# Side-chain swaps in a minibinder against a DinB-like protein

Target, a DinB-like domain-containing protein from Bacteroidota: MTALAKPITGAYPMYFDNYISLVKGEHIYEELYQSYMDTMDLVTSLDLETLHLRYAEGKWTILDILQHIMDAERIFCYRALCFARMENVALPGFDENEYVVAGKATVRNINDMVREFSLLRASTIELFKSFTVEMLDSTGNANGKEVTPRAILFAILGHEIHHRNIIQQRYMNV

Starting binder, 65 residues: EEEEEFFREFQRQKERFRAKAEAKYAKQKKNGSGSNGVFKSADELFDPYMLGLLVYVLLYYSEYR

Co-folded model of the target and the binder:
Amino acid sequence: MTALAKPITGAYPMYFDNYISLVKGEHIYEELYQSYMDTMDLVTSLDLETLHLRYAEGKWTILDILQHIMDAERIFCYRALCFARMENVALPGFDENEYVVAGKATVRNINDMVREFSLLRASTIELFKSFTVEMLDSTGNANGKEVTPRAILFAILGHEIHHRNIIQQRYMNV
Amino acid sequence: EEEEEFFREFQRQKERFRAKAEAKYAKQKKNGSGSNGVFKSADELFDPYMLGLLVYVLLYYSEYR
């Protein structure tokens, strides 16, 4: 497997640090594969009641969280693609709460969602493997912040880990 | 040589994941009575594992091209 270096601390928006700090990063693509498998193992072990649980008013269900993980990965992949193609236009942010409401994940079948996630993750890996070193380090602007595809790659994994930890900590304690 | 080892490891992972899916389905059937059953069969529960193996192939098979 090809080893890619983590972005240098501070070479990405501050909010990425919460995600990138969760990533070992020795073998990013193997870690992406394993993290997908860990998330899939987790969500396919849960009953319907747990999948639909909101642990407090206004909080997301596990189905909402899974949808958000995928939405974010798609948007991150789009940003990385644009910057790898030398896009000079600043890309917009997105309102994750509005997306969760509009996405209506709670009416979805978990099997369909994990199928979607597997295909998305495979696409993510192939997209990033296609980038040259120059592309990986091509700085662009997303939501007013300078970022590279390299940083986005590690943030995709860290963002998934962050949310998997939330599921384990907030939704699976009795 | 390496191609043969790849296919043996792929098959080993497939068998491992099928066993895991069967166990999860059996646990679901013991706990669920209709409305709490998320998966309708062990095969349905195995499908995500088979799709995960696609990612495994993408990562490792390229060494044998």
């Amino acid at each position: 497997m090809t080893a890619l270096a983590k972005p240098i601390t501070g070479a990405y928006p501050m909010y990425f640090d919460n995600y990138i700090s969760l990533v070992k990063g020795e073998h990013i693509y193997e870690e992406l594969y394993q993290s997908y498998m860990d998330t899939m193992d987790l969500v396919t072990s849960l009953d319907l009641e747990t999948l639909h649980l909101r642990y407090a008013e206004g909080k997301w269900t596990i189905l909402d969280i899974l949808q958000h993980i995928m939405d974010a990965e798609r948007i991150f992949c789009y940003r990385a693609l644009c910057f790898a193609r030398m896009e000079n236009v600043a890309l917009p942010g997105f309102d994750e709460n509005e997306y969760v409401v509009a996405g209506k994940a709670t009416v979805r079948n978990i099997n369909d969602m994990v199928r979607e996630f597997s295909l998305l993750r495979a696409s993510t890996i192939e997209l990033f493997k296609s980038f040259t070193v120059e592309m990986l380090d091509s700085t662009g602007n997303a939501n007013g912040k300078e970022v590279t595809p390299r940083a986005i790659l590690f943030a995709i994994l860290g963002h998934e880990i962050h949310h998997r930890n939330i599921i384990q900590q907030r939704y699976m304690n009795v | 040589e390496e191609e043969e080892e790849f296919f043996r490891e792929f098959q080993r992972q497939k068998e491992r994941f099928r066993a895991k899916a069967e166990a999860k389905y059996a646990k679901q059937k013991k706990n669920g009575s209709g409305s709490n059953g998320v998966f309708k069969s062990a095969d349905e529960l195995f499908d995500p594992y088979m799709l995960g193996l696609l990612v495994y192939v993408l990562l490792y098979y390229s060494e044998y091209r």

The site is mostly helical. Binder helix 1 meets target Met37, Asp41 and Thr44, and the loop after it lies against target Asp47, Leu48 and Ile110. Binder helix 2 runs from target Asn111 and Val114 past Tyr33 to Glu30 and Glu126. All structures and outcomes here are computed predictions, untested by experiment. Each candidate is built on the best design so far, called the working design.

## Helix 1 and the connecting loop

K24H replaces a binder lysine that forms a salt bridge with target Asp41 and hydrogen bonds to its backbone and to Thr44. The predicted interface is likely worse than that of the starting design. The candidate has no reliable pose, but histidine, shorter and mostly neutral, probably cannot reproduce those bonds. Lys24 stays.

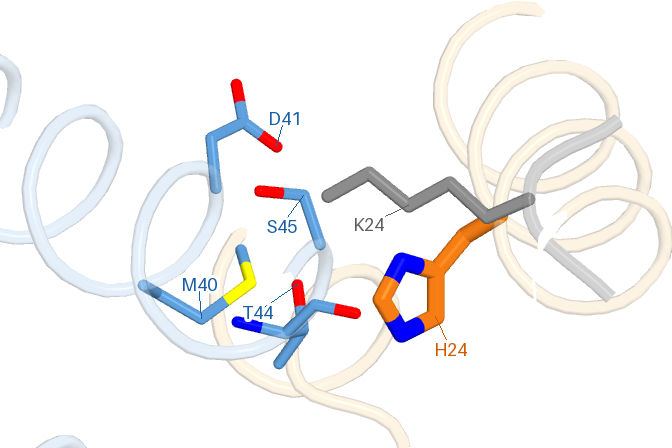
K24H laid onto the earlier pose, with the old side chain gray, the new one orange, and target Met40, Asp41, Thr44 and Ser45 blue. These views use one predicted model apiece and draw its polar contacts as dashes; the description keeps to bonds found in a majority of the models.

N36E changes a binder loop residue that grazes target Asp47 and Leu48. Benchmarked against the working design, it ranks about equally for predicted binding and is not kept. Its placement is too uncertain to interpret.

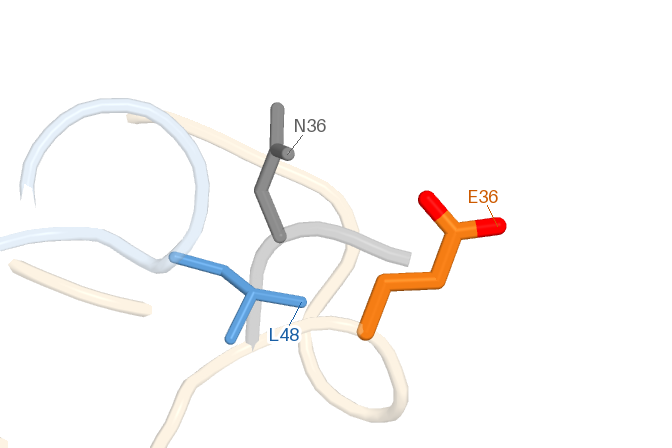
N36E laid onto the earlier pose, beside target Leu48.

## Helix 2 and the loop

Y56W enlarges a helix 2 ring that rests on target Tyr33. The prediction is a better binder, and Trp56 is carried forward. It still lies against Tyr33, perhaps covering it more fully, and binder Glu63 gains a hydrogen bond to the backbone of target Met1.

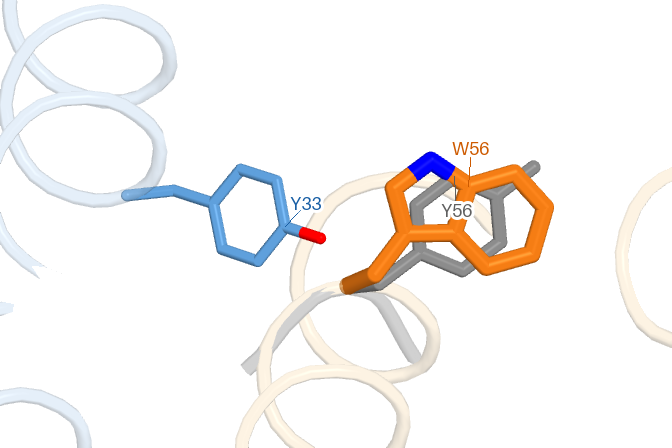
Y56W beside target Tyr33.

P48L replaces a helix 2 proline touching target Met40 and Val114. When it is introduced, the modelled complex is far tighter, and the swap is kept. The leucine meets target Asn111 and Val114, while binder Lys24 and Leu45 gain packing against target Thr44. Leucine may fill the space better, and restoring a backbone NH may help the helix settle.

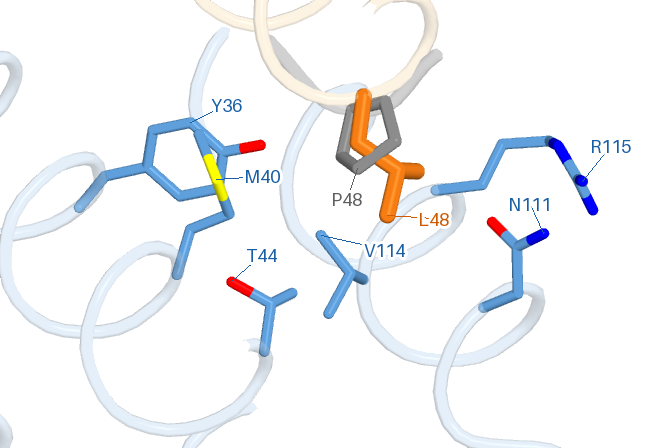
P48L among target Met40, Thr44, Asn111 and Val114.

G32Y/L58I alters a loop glycine with no stable target contact and a helix 2 leucine that brushes target Ala122, Glu126 and Lys129. The computed interface is likely better than that of the working design, and both swaps are kept. Binder Tyr32 hydrogen bonds to the backbone of target Ser45 and lies against Leu46 and Asp47, while binder Ile58 meets target Glu126. Binder Asn36 also gains a backbone hydrogen bond with target Leu48. Firmer loop anchoring is a plausible cause, though neither swap is tested alone.

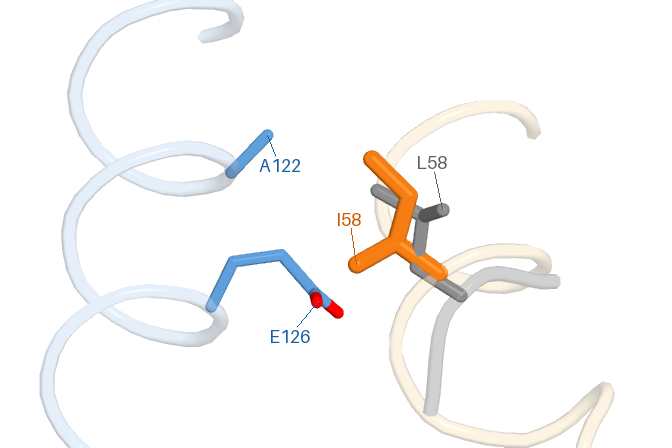
L58I beside target Ala122 and Glu126.

S33G/S62D changes two binder serines, in the loop and helix 2, neither in lasting contact with the target. The candidate ranks about level with the working design for predicted binding and is set aside. The new residues also stay clear of the target, which probably explains the tie.

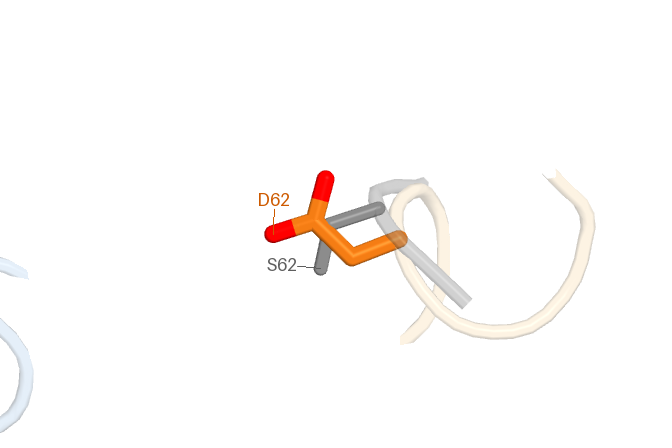
S62D, with no target residue near enough to draw.

## Around target Asp41, Tyr33 and Glu30

K24H/Y49R/V55Y combines the lysine swap at target Asp41 and Thr44 with two in helix 2. Binder Tyr49 contacts target Met37 and Met40 and hydrogen bonds to Asp41, while binder Val55 touches target Tyr33 and Tyr36. The prediction is a far worse binder, which is dropped. No dependable pose emerges. Arginine may suit the methionines poorly and tyrosine may crowd position 55, but neither effect can be separated from K24H.

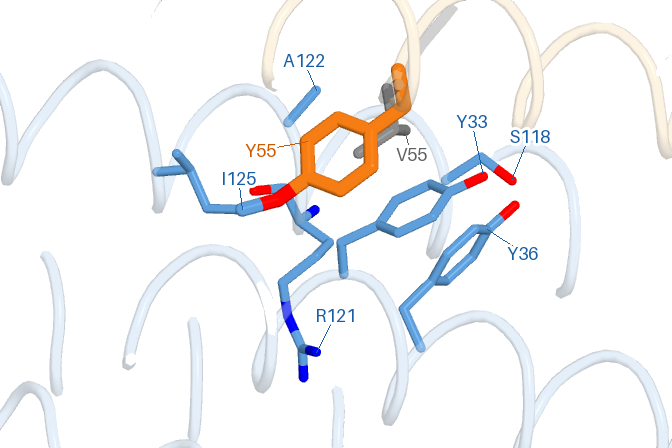
V55Y among target Tyr33, Tyr36, Ser118, Arg121 and Ala122.

K20Q/Y49H replaces binder Lys20, another helix 1 salt bridge to target Asp41, along with Tyr49 on the methionine patch. With these swaps the modelled complex is far weaker, and neither is kept. Binder Gln20 holds no steady contact, and His49 retains only target Met40. Losing two partners of Asp41 together is a likely cause.

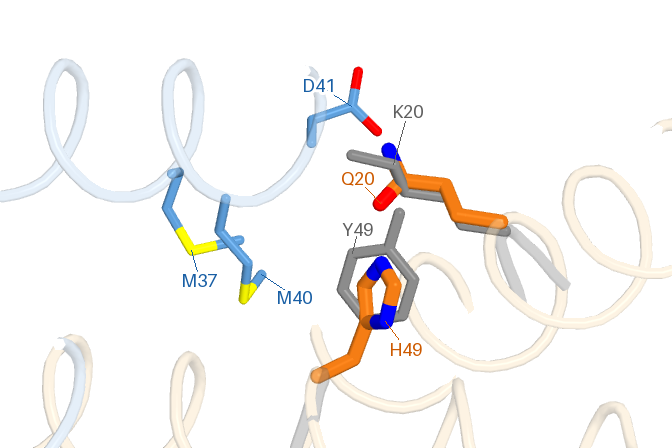
K20Q/Y49H near target Met37, Met40 and Asp41.

F39T/Y60E replaces two binder aromatics. Phe39 in the loop rests on target Thr44 and Asn111, and Tyr60 in helix 2 touches target Met1 and hydrogen bonds to Glu30. The predicted interface is likely far worse, so the working design stands. Binder Thr39 hydrogen bonds to target Asn111 but loses the ring's packing, and binder Glu60 sits close to target Glu30. Lost packing, charge repulsion or both may be responsible.

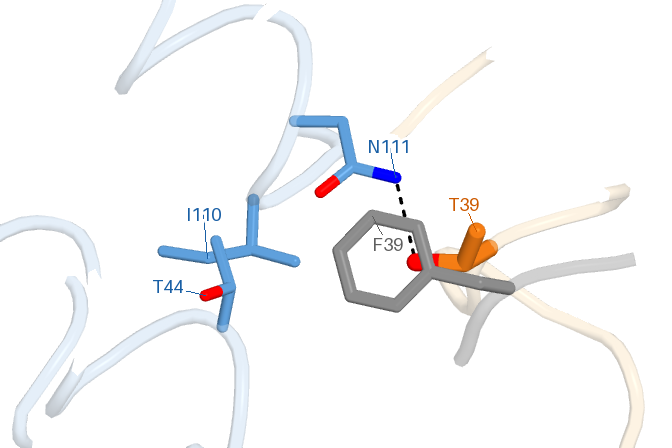
F39T beside target Thr44, Ile110 and Asn111.

F17Y/L54M/L59D spans both helices. Binder Phe17 touches target Met37, and binder Leu54 has no regular target partner. Binder Leu59 lies against target Tyr29, Glu30 and Tyr33, with a backbone hydrogen bond to Lys129. Against the working design, the candidate ranks far lower for predicted binding and is discarded. Its pose is unresolved, although aspartate in an aromatic, acidic setting is a reasonable suspect.

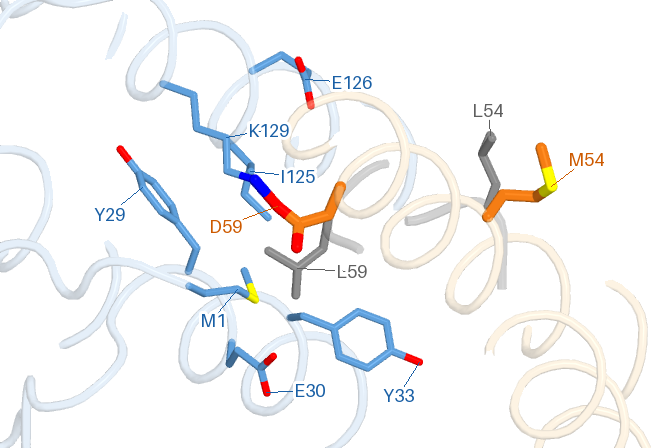
L54M/L59D with target Tyr29, Glu30, Tyr33 and Glu126.

V55I adds a carbon to the helix 2 residue facing target Tyr33 and Tyr36. The prediction is essentially no change in binding, so valine stays. Isoleucine additionally reaches target Ser118, Arg121 and Ala122. Losses elsewhere, including backbone hydrogen bonds from the binder to target Tyr36 and Lys129, may offset this.

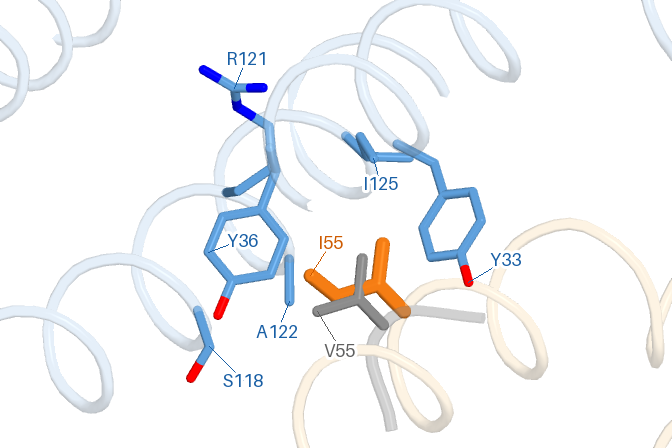
V55I among target Tyr33, Tyr36, Ser118, Arg121 and Ala122.

K24Q/W56Q replaces the lysine bonded to target Asp41 and Thr44 and the tryptophan on target Tyr33. When both are introduced, the computed complex is far weaker, and the candidate is dropped. Binder Gln24 only skims the lysine's partners, while Gln56 still touches target Tyr33. The missing charge and the loss of aromatic surface could both contribute.

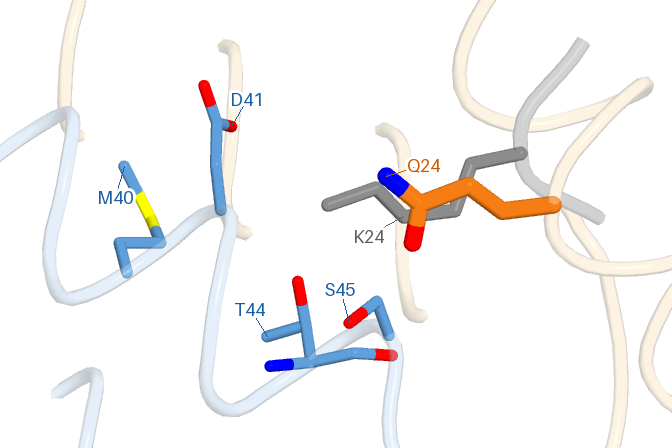
K24Q near target Met40, Asp41, Thr44 and Ser45.

Y60M removes the binder ring that touches target Met1 and hydrogen bonds to Glu30. The predicted interface is likely equal to that of the working design, which is retained. Binder Met60 makes no persistent target contact, so the tyrosine's contacts appear dispensable. The F39T/Y60E result therefore more likely reflects the added charge or the loss of Phe39.

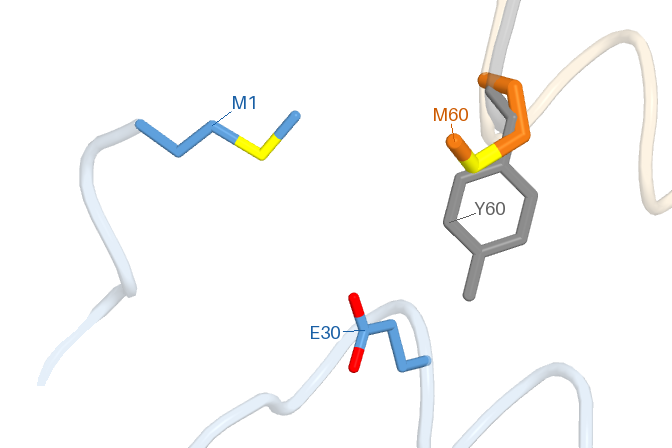
Y60M beside target Met1 and Glu30.

K24N/N36S again changes the lysine at target Asp41 and Thr44, plus the loop asparagine that touches target Asp47 and pairs backbones with Leu48. The candidate ranks below the working design for predicted binding and is not kept. Binder Ser36 preserves the backbone pairing and hydrogen bonds to target Asp47, but binder Asn24 hardly reaches the target. As with the other swaps at position 24, a shorter side chain without lysine's charge probably costs binding.

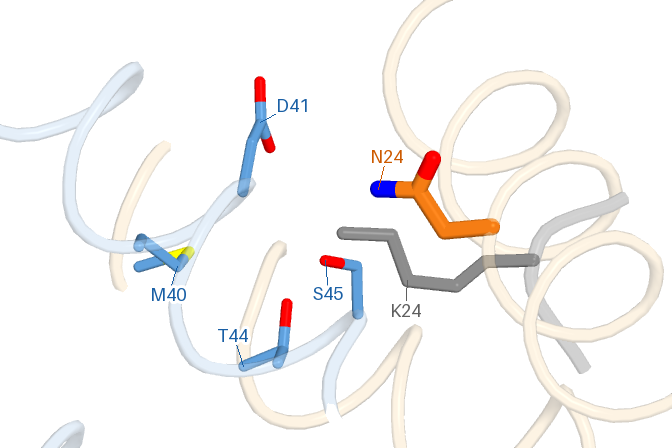
K24N near target Met40, Asp41, Thr44 and Ser45.

## The C-terminal part of helix 2

R16L/V55I/L59V changes a helix 1 arginine without steady target contact, the valine facing target Tyr33 and Tyr36, and the leucine on target Tyr29, Glu30 and Tyr33. The prediction is a better binder, and all three swaps are kept. Binder Ile55 again extends to target Ser118, Arg121 and Ala122, and binder Val59 meets target Tyr29, Glu30 and Ile125. Binder Leu16 stays off the target. Since V55I alone is neutral, the gain seems to need at least one other swap. The smaller Val59 may accommodate Ile55, though an indirect effect of Leu16 is possible.

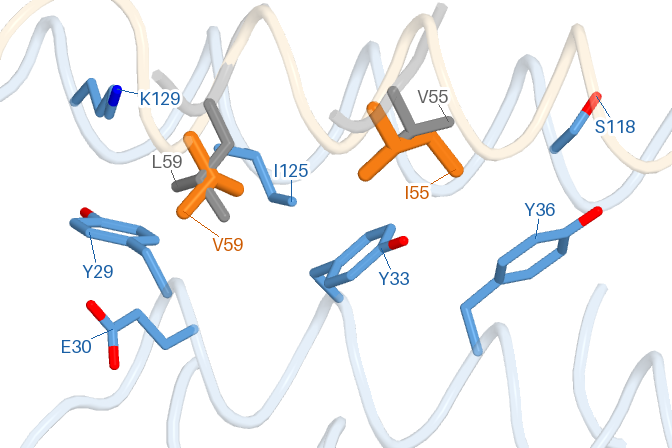
V55I/L59V among target Tyr29, Glu30, Tyr33, Tyr36 and Ile125.

S62D changes a helix 2 serine that now grazes target Lys129. When it is introduced, the modelled complex is about as tight as before, and serine stays. The aspartate forms a salt bridge with Lys129, perhaps too exposed to water to add much.

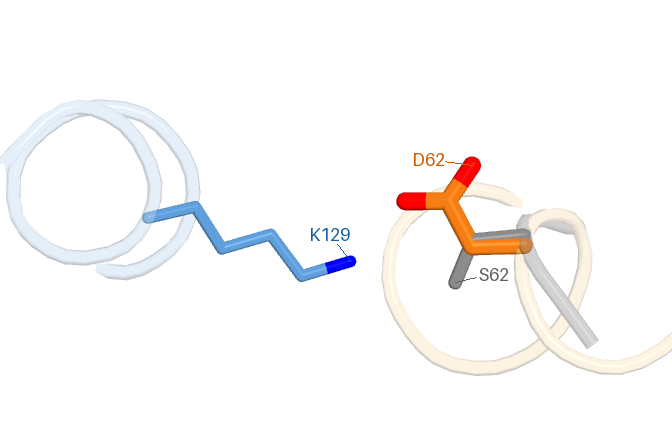
S62D beside target Lys129.

## The whole interface

The best design carries R16L/G32Y/P48L/V55I/Y56W/L58I/L59V. It ranks far above the start for predicted binding, and its interface is modelled with confidence.

Final sequence: EEEEEFFREFQRQKELFRAKAEAKYAKQKKNYSGSNGVFKSADELFDLYMLGLLIWVIVYYSEYR

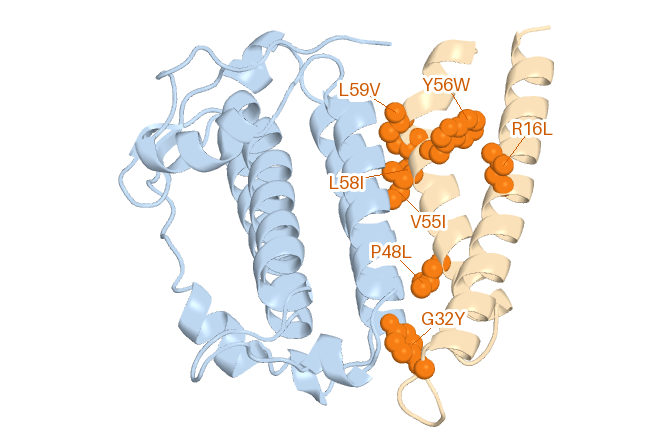
The final complex, with the target pale blue, the binder pale orange and the side chains that differ from the start as orange spheres.

The predictions favor a binder that surrounds target Asp41 with lysines at positions 20 and 24 and a tyrosine at 49, which also covers target Met37 and Met40. The evidence is strongest for Lys24, since the other two are changed only in combination. On helix 2, single swaps support leucine over proline at 48, against target Val114, and tryptophan at 56, against target Tyr33. Combined swaps support branched hydrophobic residues at 55, 58 and 59, and aromatic loop residues at 32 and 39.

Lower-ranked candidates suggest avoiding shorter, neutral partners for target Asp41, acidic residues at binder positions 59 and 60 near target Glu30, and possibly a bulky ring at 55. Polar contacts at the edge, such as the hydrogen bond from binder Tyr60 or a salt bridge from position 62, add little to predicted binding.